A binder for this site on the bacterial small ribosomal subunit protein uS4 faces a mixed chemical problem. Flexible, positively charged arginine and lysine side chains project from helices and loops around a small hydrophobic patch, and a serine-containing loop offers hydrogen-bonding groups alongside it. Covering the nonpolar surface therefore also means approaching groups that are costly to remove from water.

Target sequence: MEKKSFDKKNSGNRSTSEQPSTAKRGAKKTSNYGRQLEEKQKVKDMYGMRERQFKRFFGIAIKRREGAPGENLLSLLERRLDNTLYRLKLATTRVQARQNIVHGHVLVNGQKVYSPSFLVSVNDLVALDPKVLEKKLFLENVVDKRLNMGIKVPEWLELDKKERRGRILRLPVRADIQAPIEEHLIVELYSK

Starting binder sequence: ETLEEALDRLDFRIENRIAQFLDRNDDGDDGGGDEAEEADEAFEAKMDRERAEMEARIRARFAQ

A model of the two together, with the target as the first chain:
Amino acid sequence: MEKKSFDKKNSGNRSTSEQPSTAKRGAKKTSNYGRQLEEKQKVKDMYGMRERQFKRFFGIAIKRREGAPGENLLSLLERRLDNTLYRLKLATTRVQARQNIVHGHVLVNGQKVYSPSFLVSVNDLVALDPKVLEKKLFLENVVDKRLNMGIKVPEWLELDKKERRGRILRLPVRADIQAPIEEHLIVELYSK
Amino acid sequence: ETLEEALDRLDFRIENRIAQFLDRNDDGDDGGGDEAEEADEAFEAKMDRERAEMEARIRARFAQ
Repeated sequence: MEKKSFDKKNSGNRSTSEQPSTAKRGAKKTSNYGRQLEEKQKVKDMYGMRERQFKRFFGIAIKRREGAPGENLLSLLERRLDNTLYRLKLATTRVQARQNIVHGHVLVNGQKVYSPSFLVSVNDLVALDPKVLEKKLFLENVVDKRLNMGIKVPEWLELDKKERRGRILRLPVRADIQAPIEEHLIVELYSK
Repeated sequence: ETLEEALDRLDFRIENRIAQFLDRNDDGDDGGGDEAEEADEAFEAKMDRERAEMEARIRARFAQ
């Protein structure tokens, strides 16, 4: 019986009873550790990352010369090529973006990039391979629908709809990531 | 080019090498979890050493 199981000394009593529906029911003791884990999982789910990669991106973030580690982490995740392609509306999901990248359908500055984790830089040009653009059904059903939906591209990016090409105007900062994330909880989680 | 710009370019290059290394080893599996983490840690340590060496060279160049 570890101390952690005693952090929720109520665990033994929950096997059979459905707690009352009051706010006191679960004694919703989202412990500090539990809050930290929830926040980490929220970010992992947002970017579609497993723990191994997430942990290593955190390692990169804490080695930056400047900036708060949590904000640096979110900036790095936002800069991933799969996420950038999604934000540019050149893929409908991050999963589709990753598939297109792995299959060699994405160009950065005219060169194919096969790594979804590739980190974009200022002035990089991100585009789809002309072969993908030649597949008319793909354009009509996926890319062009996204481009025509009137959804705005984030301010750190610029989309040329005609060429279906994106440019990185600046690196994303915390304010560009408008999800309600308490990134300091993630920093605290890994500092233990 | 300024010192800060040169250091930023170094950091950027190192970070991107680490990130792309993760994709080459992102075939998560049960038996390879510890070995994959050891490889990640070894690669990061190598990158840390390279960053430190290149940073020292850059700073020395700008100190002249």

All structures and binding effects described here were computed, and none was measured. The starting binder comprised two helices joined by a loop rich in glycine and aspartate. Helix 1 ran from target Arg65, across Ile60, Phe57 and Leu119, to Ser115 and Ser117, while helix 2 presented acidic residues to target Arg52, Arg56, Lys63 and Arg65. Each design was made from, and compared with, the best sequence up to that point, termed the parent sequence.

## Design 1: Gln20Tyr + Ala36His + Glu37Pro

Predicted binding was greatly reduced by Gln20Tyr + Ala36His + Glu37Pro. In helix 1, Gln20 had rested against target Ser115 and Phe118, whereas tyrosine made only a backbone hydrogen bond to Ser115. The binder shifted, and its Leu7 and Asp11 lost target Arg65. Binder positions 36 and 37 had made little contact, although proline may have disturbed helix 2. The individual effects were not separable.

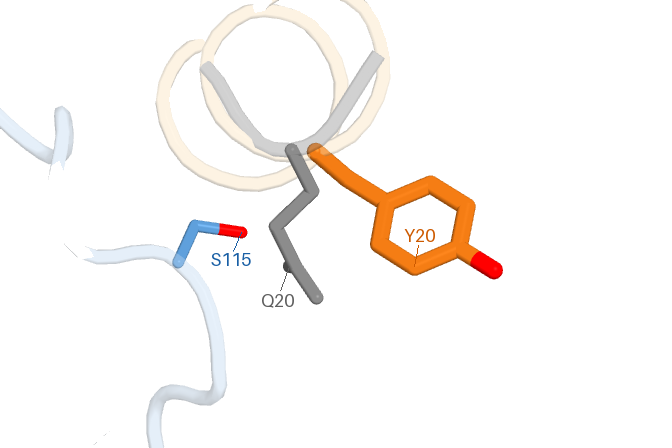
Gln20Tyr beside target Ser115, with the earlier binder overlaid on the new pose; the old side chain is gray, the new one orange and target residues blue. These views use one predicted model apiece and draw its polar contacts as dashes; the description keeps to bonds found in a majority of the models.

## Design 2: Asp26Ser

The loop edit Asp26Ser ranked far lower. Aspartate had formed a salt bridge with target Arg52, but serine found no lasting partner. The binder moved and also lost its salt bridges to target Arg64 and Arg65, suggesting that the loop charge helped to position the starting binder as a whole.

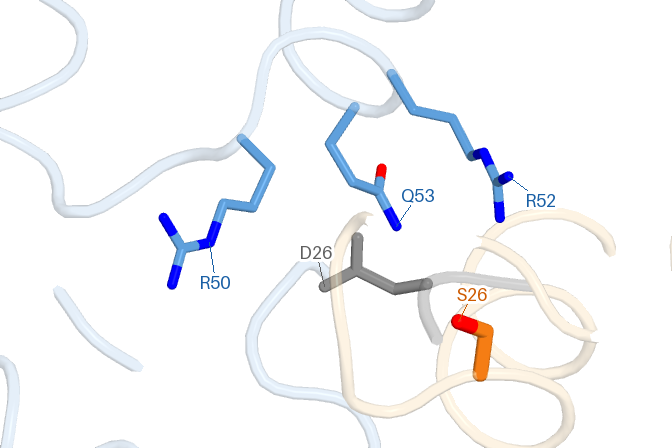
Asp26Ser with target Arg50, Arg52 and Gln53.

## Design 3: Leu10Phe + Glu15Ile + Asn16Asp

Leu10Phe + Glu15Ile + Asn16Asp, all in helix 1, was markedly inferior by the score, and the complex could not be modelled reliably. Binder Glu15 had paired with target Arg64, and binder Asn16 had hydrogen-bonded to the backbone of target Leu119. Isoleucine cannot form an ion pair and aspartate lacks the amide donor, so either edit could have mattered. An effect at binder Leu10, which had no persistent target contact, was also possible.

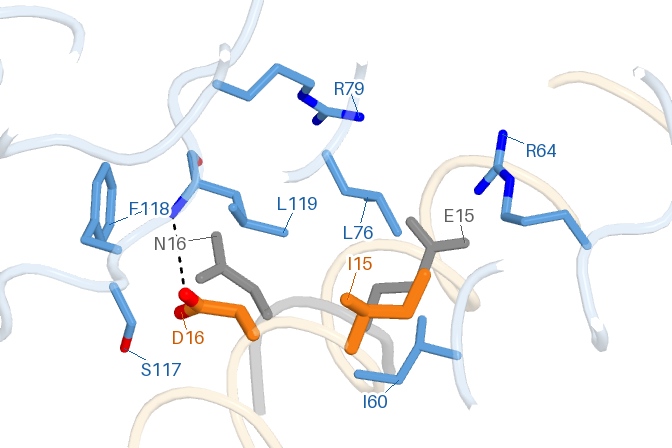
Glu15Ile and Asn16Asp among target residues including Ile60, Arg64, Phe118 and Leu119.

## Design 4: Glu15Gln + Asn16Phe + Glu44Trp

With Glu15Gln + Asn16Phe + Glu44Trp, predicted binding was reduced. The two glutamates had bridged to target Arg64 and Arg56. In the displaced binder, Gln15 lay against target Phe118, Phe16 had left target Phe118 and Leu119 for Val113, and Trp44 in helix 2 met target Ile60 and Lys63. The new packing apparently did not make up for the lost interactions.

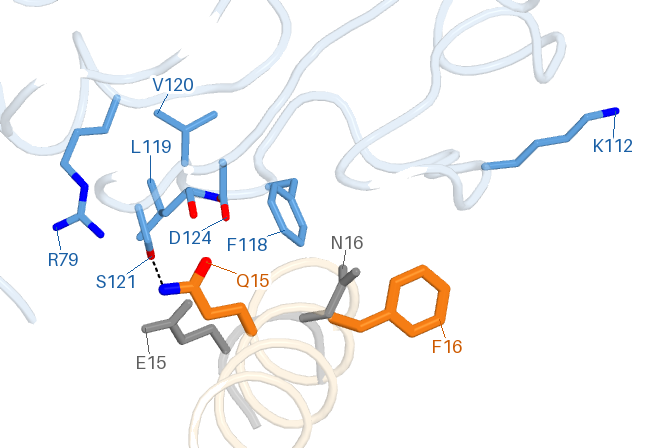
Glu15Gln and Asn16Phe near target Arg79, Phe118 and Leu119, with the earlier binder overlaid on the new pose.

## Design 5: Phe12Tyr + Leu22Met + Glu41Pro

Phe12Tyr + Leu22Met + Glu41Pro ranked much lower than the parent sequence, and no dependable binding mode emerged. Binder Phe12 had been peripheral, but Leu22 had nestled among target Gln53, Arg56 and Phe57, and binder Glu41 had paired with that same arginine. Proline removed this charge and may have bent helix 2, while flexible methionine may have fitted less well.

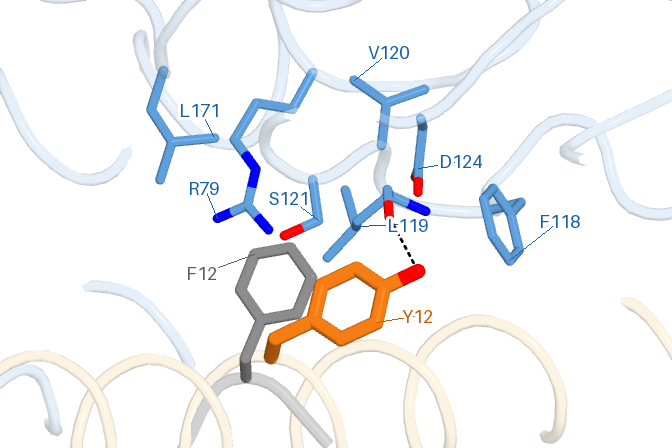
Phe12Tyr with target residues including Arg79, Phe118, Leu119 and Leu171.

## Design 6: Ala36Glu

Ala36Glu, in helix 2, sharply reduced predicted binding. Alanine had only grazed target Arg52, and glutamate made no sustained contact despite the basic surroundings. The binder repositioned, with its Asp8 replacing its Glu15 as the partner of target Arg64, and its Leu7 and Asp11 leaving target Arg65. The contacts at the edited position did not explain so large an effect.

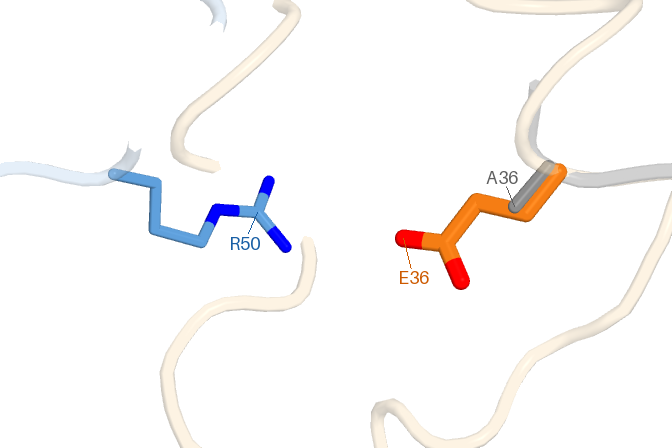
Ala36Glu and target Arg50, with the earlier binder superposed on the new pose.

## Design 7: Gln20Val

On its own, Gln20Val was far inferior by the score. Glutamine had contacted target Ser115 and Phe118, whereas the shorter valine scarcely reached Ser115. Helix 1 slid, bringing its Phe12 onto target Val108, Gln111 and Phe118 at the expense of contacts with target Ile60 and Arg65. In this background, valine seemed unable to maintain the original placement.

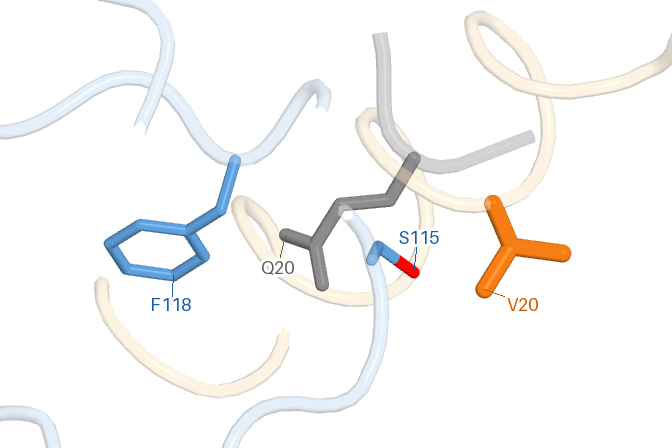
Gln20Val beside target Ser115 and Phe118.

## Design 8: Leu10Gly

Leu10Gly ranked far lower and left the binder's placement uncertain. Because the leucine had no steady partner on the target, lost interface contacts did not account for the result. Glycine favors helices poorly and offers no side chain for internal packing, so destabilization of the binder was a plausible cause.

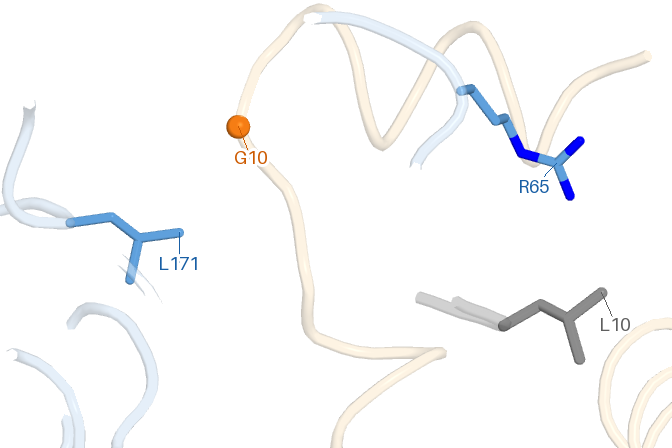
Leu10Gly with target Arg65 and Leu171, the variant overlaid on the earlier pose.

## Design 9: Asp23Ile

Predicted binding was severely reduced by Asp23Ile, and no well-defined complex was obtained. Near the end of helix 1, the aspartate had hydrogen-bonded to target Gln53, Ser115 and Ser117, including the Ser117 backbone. An isoleucine side chain can accept none of these bonds, which probably deprived the helix of a polar anchor.

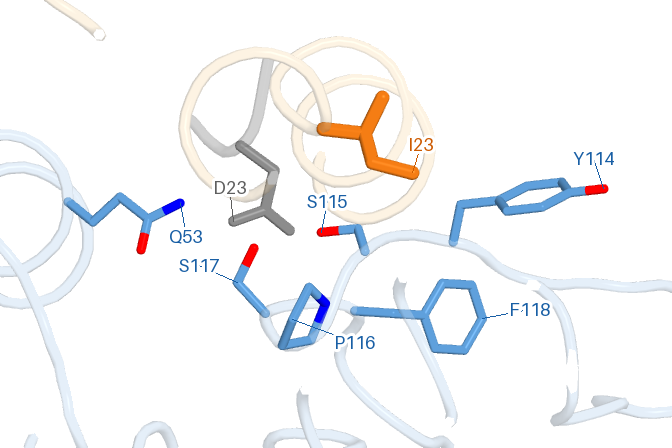
Asp23Ile with target Gln53 and the segment from Tyr114 to Phe118.

## Design 10: Gln20Val + Asp40Tyr + Glu41Asp

Gln20Val + Asp40Tyr + Glu41Asp improved predicted binding, and this design became the parent sequence. In helix 2, Tyr40 lay against target Arg52 and Arg56, with which aspartate had formed salt bridges; aromatic rings can stack favorably on guanidinium groups. Binder Asp41 retained the ion pair with target Arg56. Binder Glu37 gained bridges to both arginines, while binder Asp26 lost its bridge to target Arg52.

Binder Val20 now contacted both target Ser115 and Phe118. Since Gln20Val alone had ranked far lower, the helix 2 edits presumably compensated for it or allowed it to fit, although their separate contributions were unresolved.

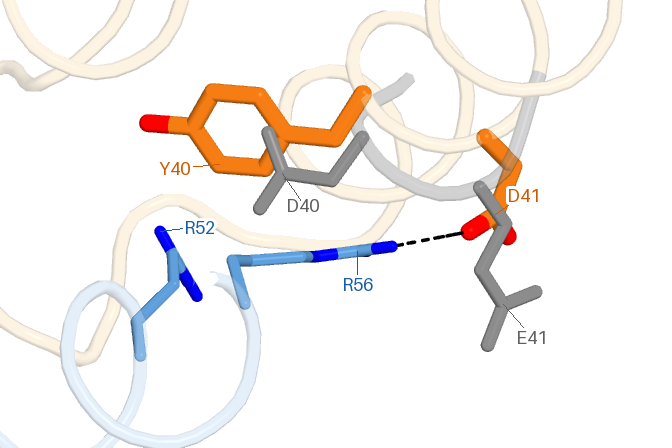
Asp40Tyr and Glu41Asp with target Arg52 and Arg56.

## Design 11: Asn16Met

Asn16Met ranked lower than the new parent sequence. Methionine still touched target Leu119, but lacked asparagine's hydrogen bond to that residue's backbone and its contact with target Phe118. The binder shifted, separating its Asp11 from target Arg65. A directional hydrogen bond may set the position of helix 1 better than nonpolar contact alone.

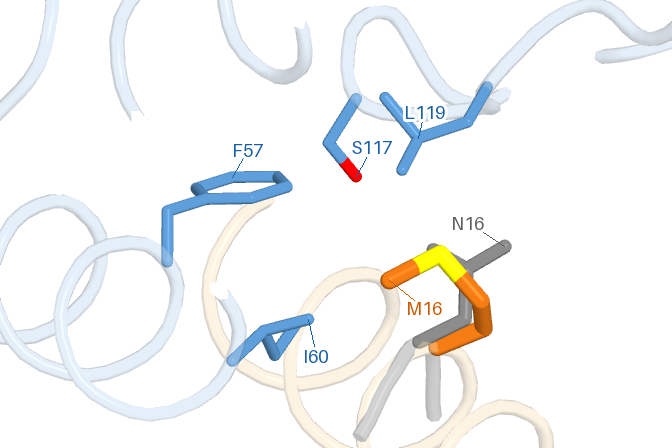
Asn16Met with target Phe57, Ile60, Ser117 and Leu119, the earlier binder overlaid on the new pose.

## Design 12: Glu55Asp

The conservative edit Glu55Asp was inferior by the score. Glutamate had reached from helix 2 to form a salt bridge with target Arg65, whereas aspartate made no stable contact, perhaps because it is one methylene shorter. The binder moved, losing the bridge from its Asp11 to the same arginine and placing its Phe12 on target Val108, Gln111 and Val113.

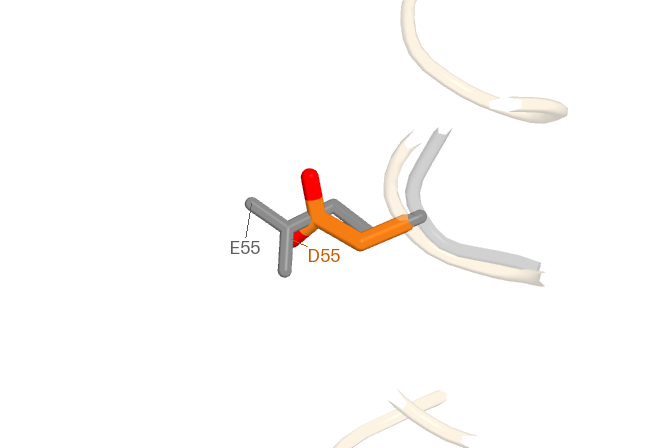
Glu55Asp, with the earlier binder superposed on the new pose and no target residue near enough to be drawn.

## Design 13: Glu15Ala + Tyr40Trp + Asp48Glu

For Glu15Ala + Tyr40Trp + Asp48Glu, predicted binding was greatly reduced. Binder Ala15 kept contact with target Ile60 but could not pair with Arg64. The tryptophan covered target Arg56 without Arg52, and binder Glu48 only brushed target Lys63, where aspartate had formed a salt bridge. Binder Asp41 and Glu44 also lost their bridges to target Arg56. The combined loss of ion pairs was a likely explanation.

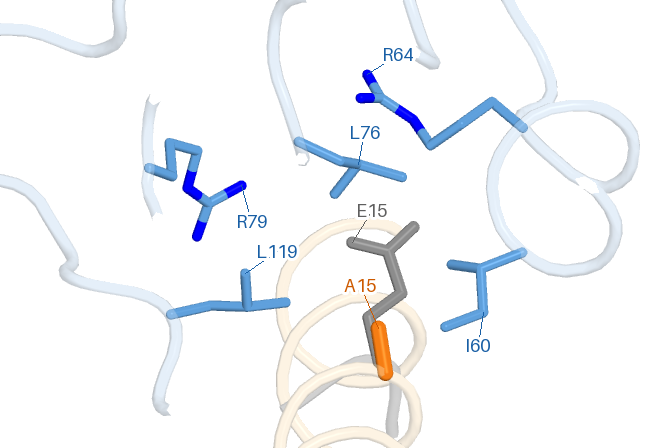
Glu15Ala with target Ile60, Arg64, Leu76, Arg79 and Leu119.

## Design 14: Arg51Leu

Arg51Leu, in helix 2, ranked lower. The arginine had been in marginal contact with target Lys63, and leucine was similarly marginal at target Arg65, against which binder Asp11 gained some packing. These small differences did not explain the outcome; the arginine may have supported the acidic binder's own fold.

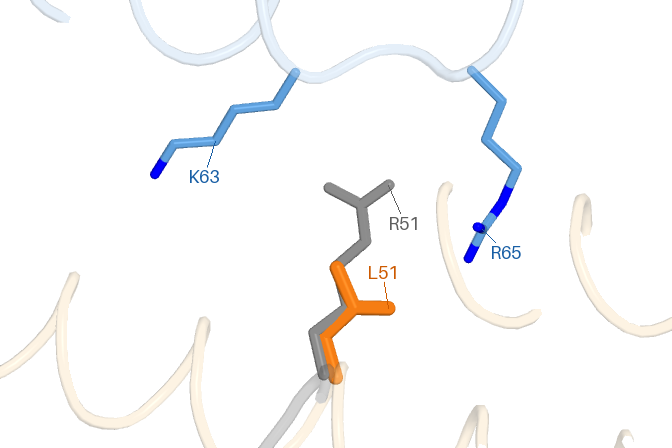
Arg51Leu near target Lys63 and Arg65.

## Design 15: Glu15Lys + Tyr40Glu + Arg59Tyr

By the score, Glu15Lys + Tyr40Glu + Arg59Tyr was far inferior. In a shifted pose, binder position 15 left target Ile60 and Arg64 for Phe118, Ser121 and a salt bridge with Asp124, consistent with the reversed charge being disfavored at the basic patch. Binder Glu40 touched target Arg56 without forming an ion pair. Binder Tyr59 removed a positive charge near target Arg65 but made no lasting contact.

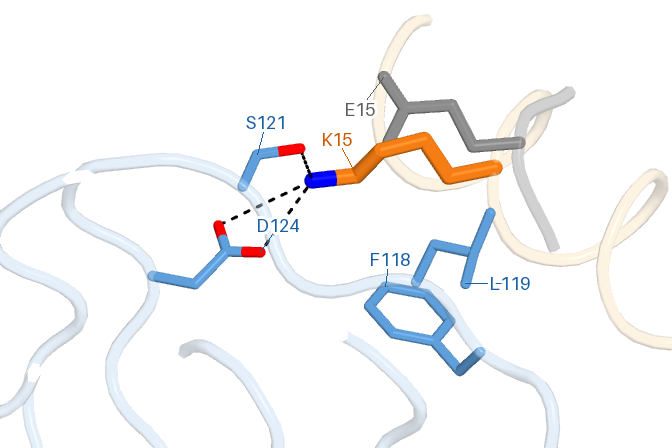
Glu15Lys with target Phe118, Leu119, Ser121 and Asp124, the earlier binder overlaid on the new pose.

## Design 16: Asp30Glu

Asp30Glu left predicted binding essentially unchanged, and the parent sequence was retained. Neither residue engaged the target consistently. An exchange that preserved charge in a flexible binder loop would be expected to matter little.

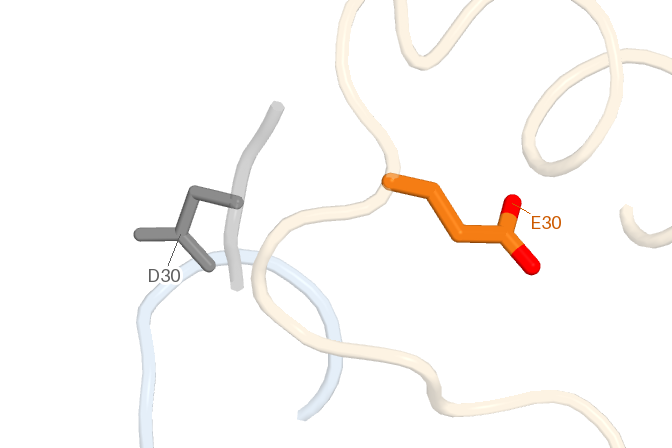
Asp30Glu, with the earlier binder superposed on the new pose and no target residue close enough to show.

## Design 17: Ile18Leu

Ile18Leu ranked higher and was carried forward. Both isomers rested against target Ile60, while binder Glu44 switched its salt bridge from target Arg56 to Lys63. Leucine lacks isoleucine's beta branch and favors helices more strongly, so it may have steadied helix 1 or fitted the patch better. The contacts alone did not establish the cause.

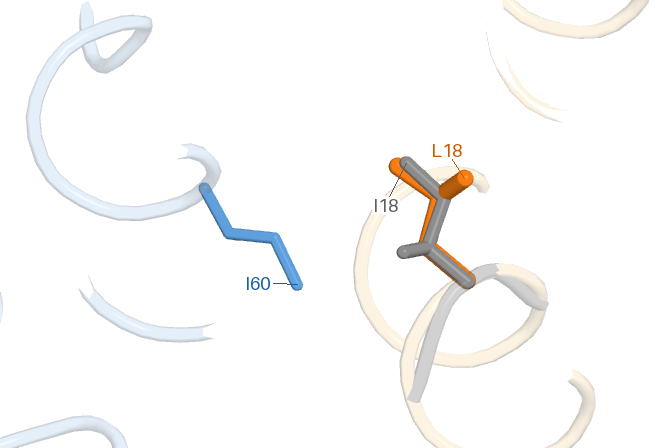
Ile18Leu beside target Ile60.

## Design 18: Asp11Glu + Glu15Val + Val20His

Asp11Glu + Glu15Val + Val20His greatly reduced predicted binding. Binder position 11 exchanged its salt bridge with target Arg65 for one with Arg64. Binder Val15 stayed on target Ile60 but lacked the bridges to Arg64 and Arg79 that glutamate made in this parent sequence. Binder His20 merely skimmed target Ser115 and Ser117, forfeiting valine's packing on Ser115 and Phe118. Any of these losses could have contributed.

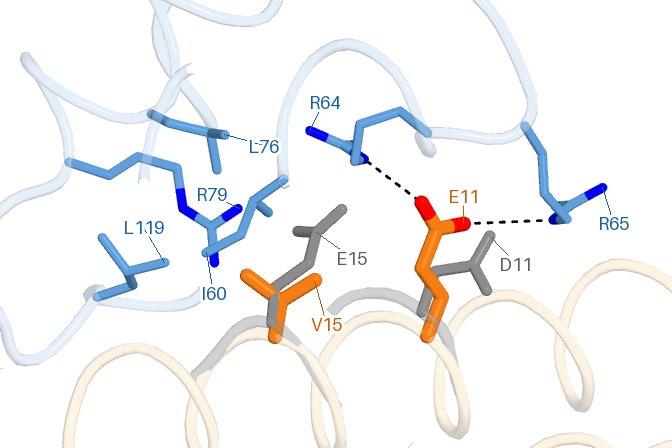
Glu15Val and Asp11Glu with target residues including Ile60, Arg64, Arg65 and Arg79.

## Final design and site preferences

The best design overall was design 17, which carried Ile18Leu + Gln20Val + Asp40Tyr + Glu41Asp. It ranked higher than the starting binder, and its interface was predicted with confidence.

Final binder sequence: ETLEEALDRLDFRIENRLAVFLDRNDDGDDGGGDEAEEAYDAFEAKMDRERAEMEARIRARFAQ

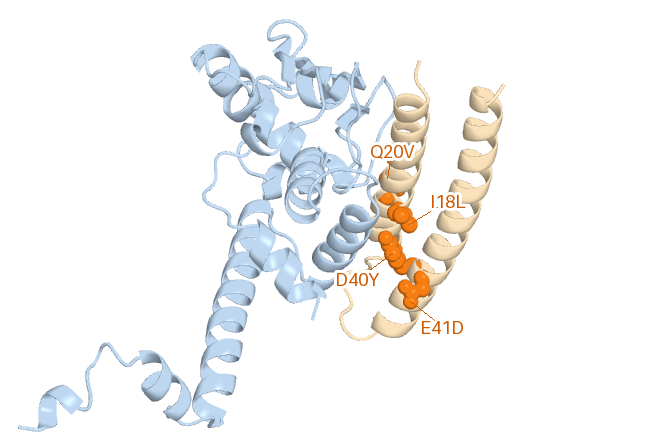
The final complex, with the target pale blue, the binder pale orange and side chains that differ from the start as orange spheres.

The predictions favored a first helix with compact nonpolar side chains at the center of the site. Binder Leu18 met target Ile60, Ala19 met target Ser117 and Leu119, and Leu22 met target Gln53, Arg56 and Phe57. Beside these, the preferred polar residues were binder Asn16, bonded to the target Leu119 backbone, and binder Asp23, bonded to target Gln53, Ser115 and Ser117. Valine at binder position 20 was accommodated only in the company of Tyr40 and Asp41.

Around this center, the predictions favored carboxylates placed to meet particular basic groups: binder Asp11 at target Arg65, Glu15 at target Arg64 and Arg79, Glu37 at target Arg52 and Arg56, Asp41 at target Arg56, and Glu44 and Asp48 at target Lys63. Binder Leu7 and Tyr40 added packing against target Arg65 and Arg56, respectively. Every design that replaced binder Glu15 ranked lower, although each also carried other edits.

The predictions argued against nonpolar replacements for binder Asn16 or Asp23 and, in the backgrounds tested, against neutralizing Asp26, shortening Glu55 or exchanging Arg51 for leucine. Designs that put glycine or proline into a helix also ranked far lower, though proline was never tested alone. Extra negative charge was not sufficient in itself, as Ala36Glu showed: the favored acids were those with the position and reach to pair with the target.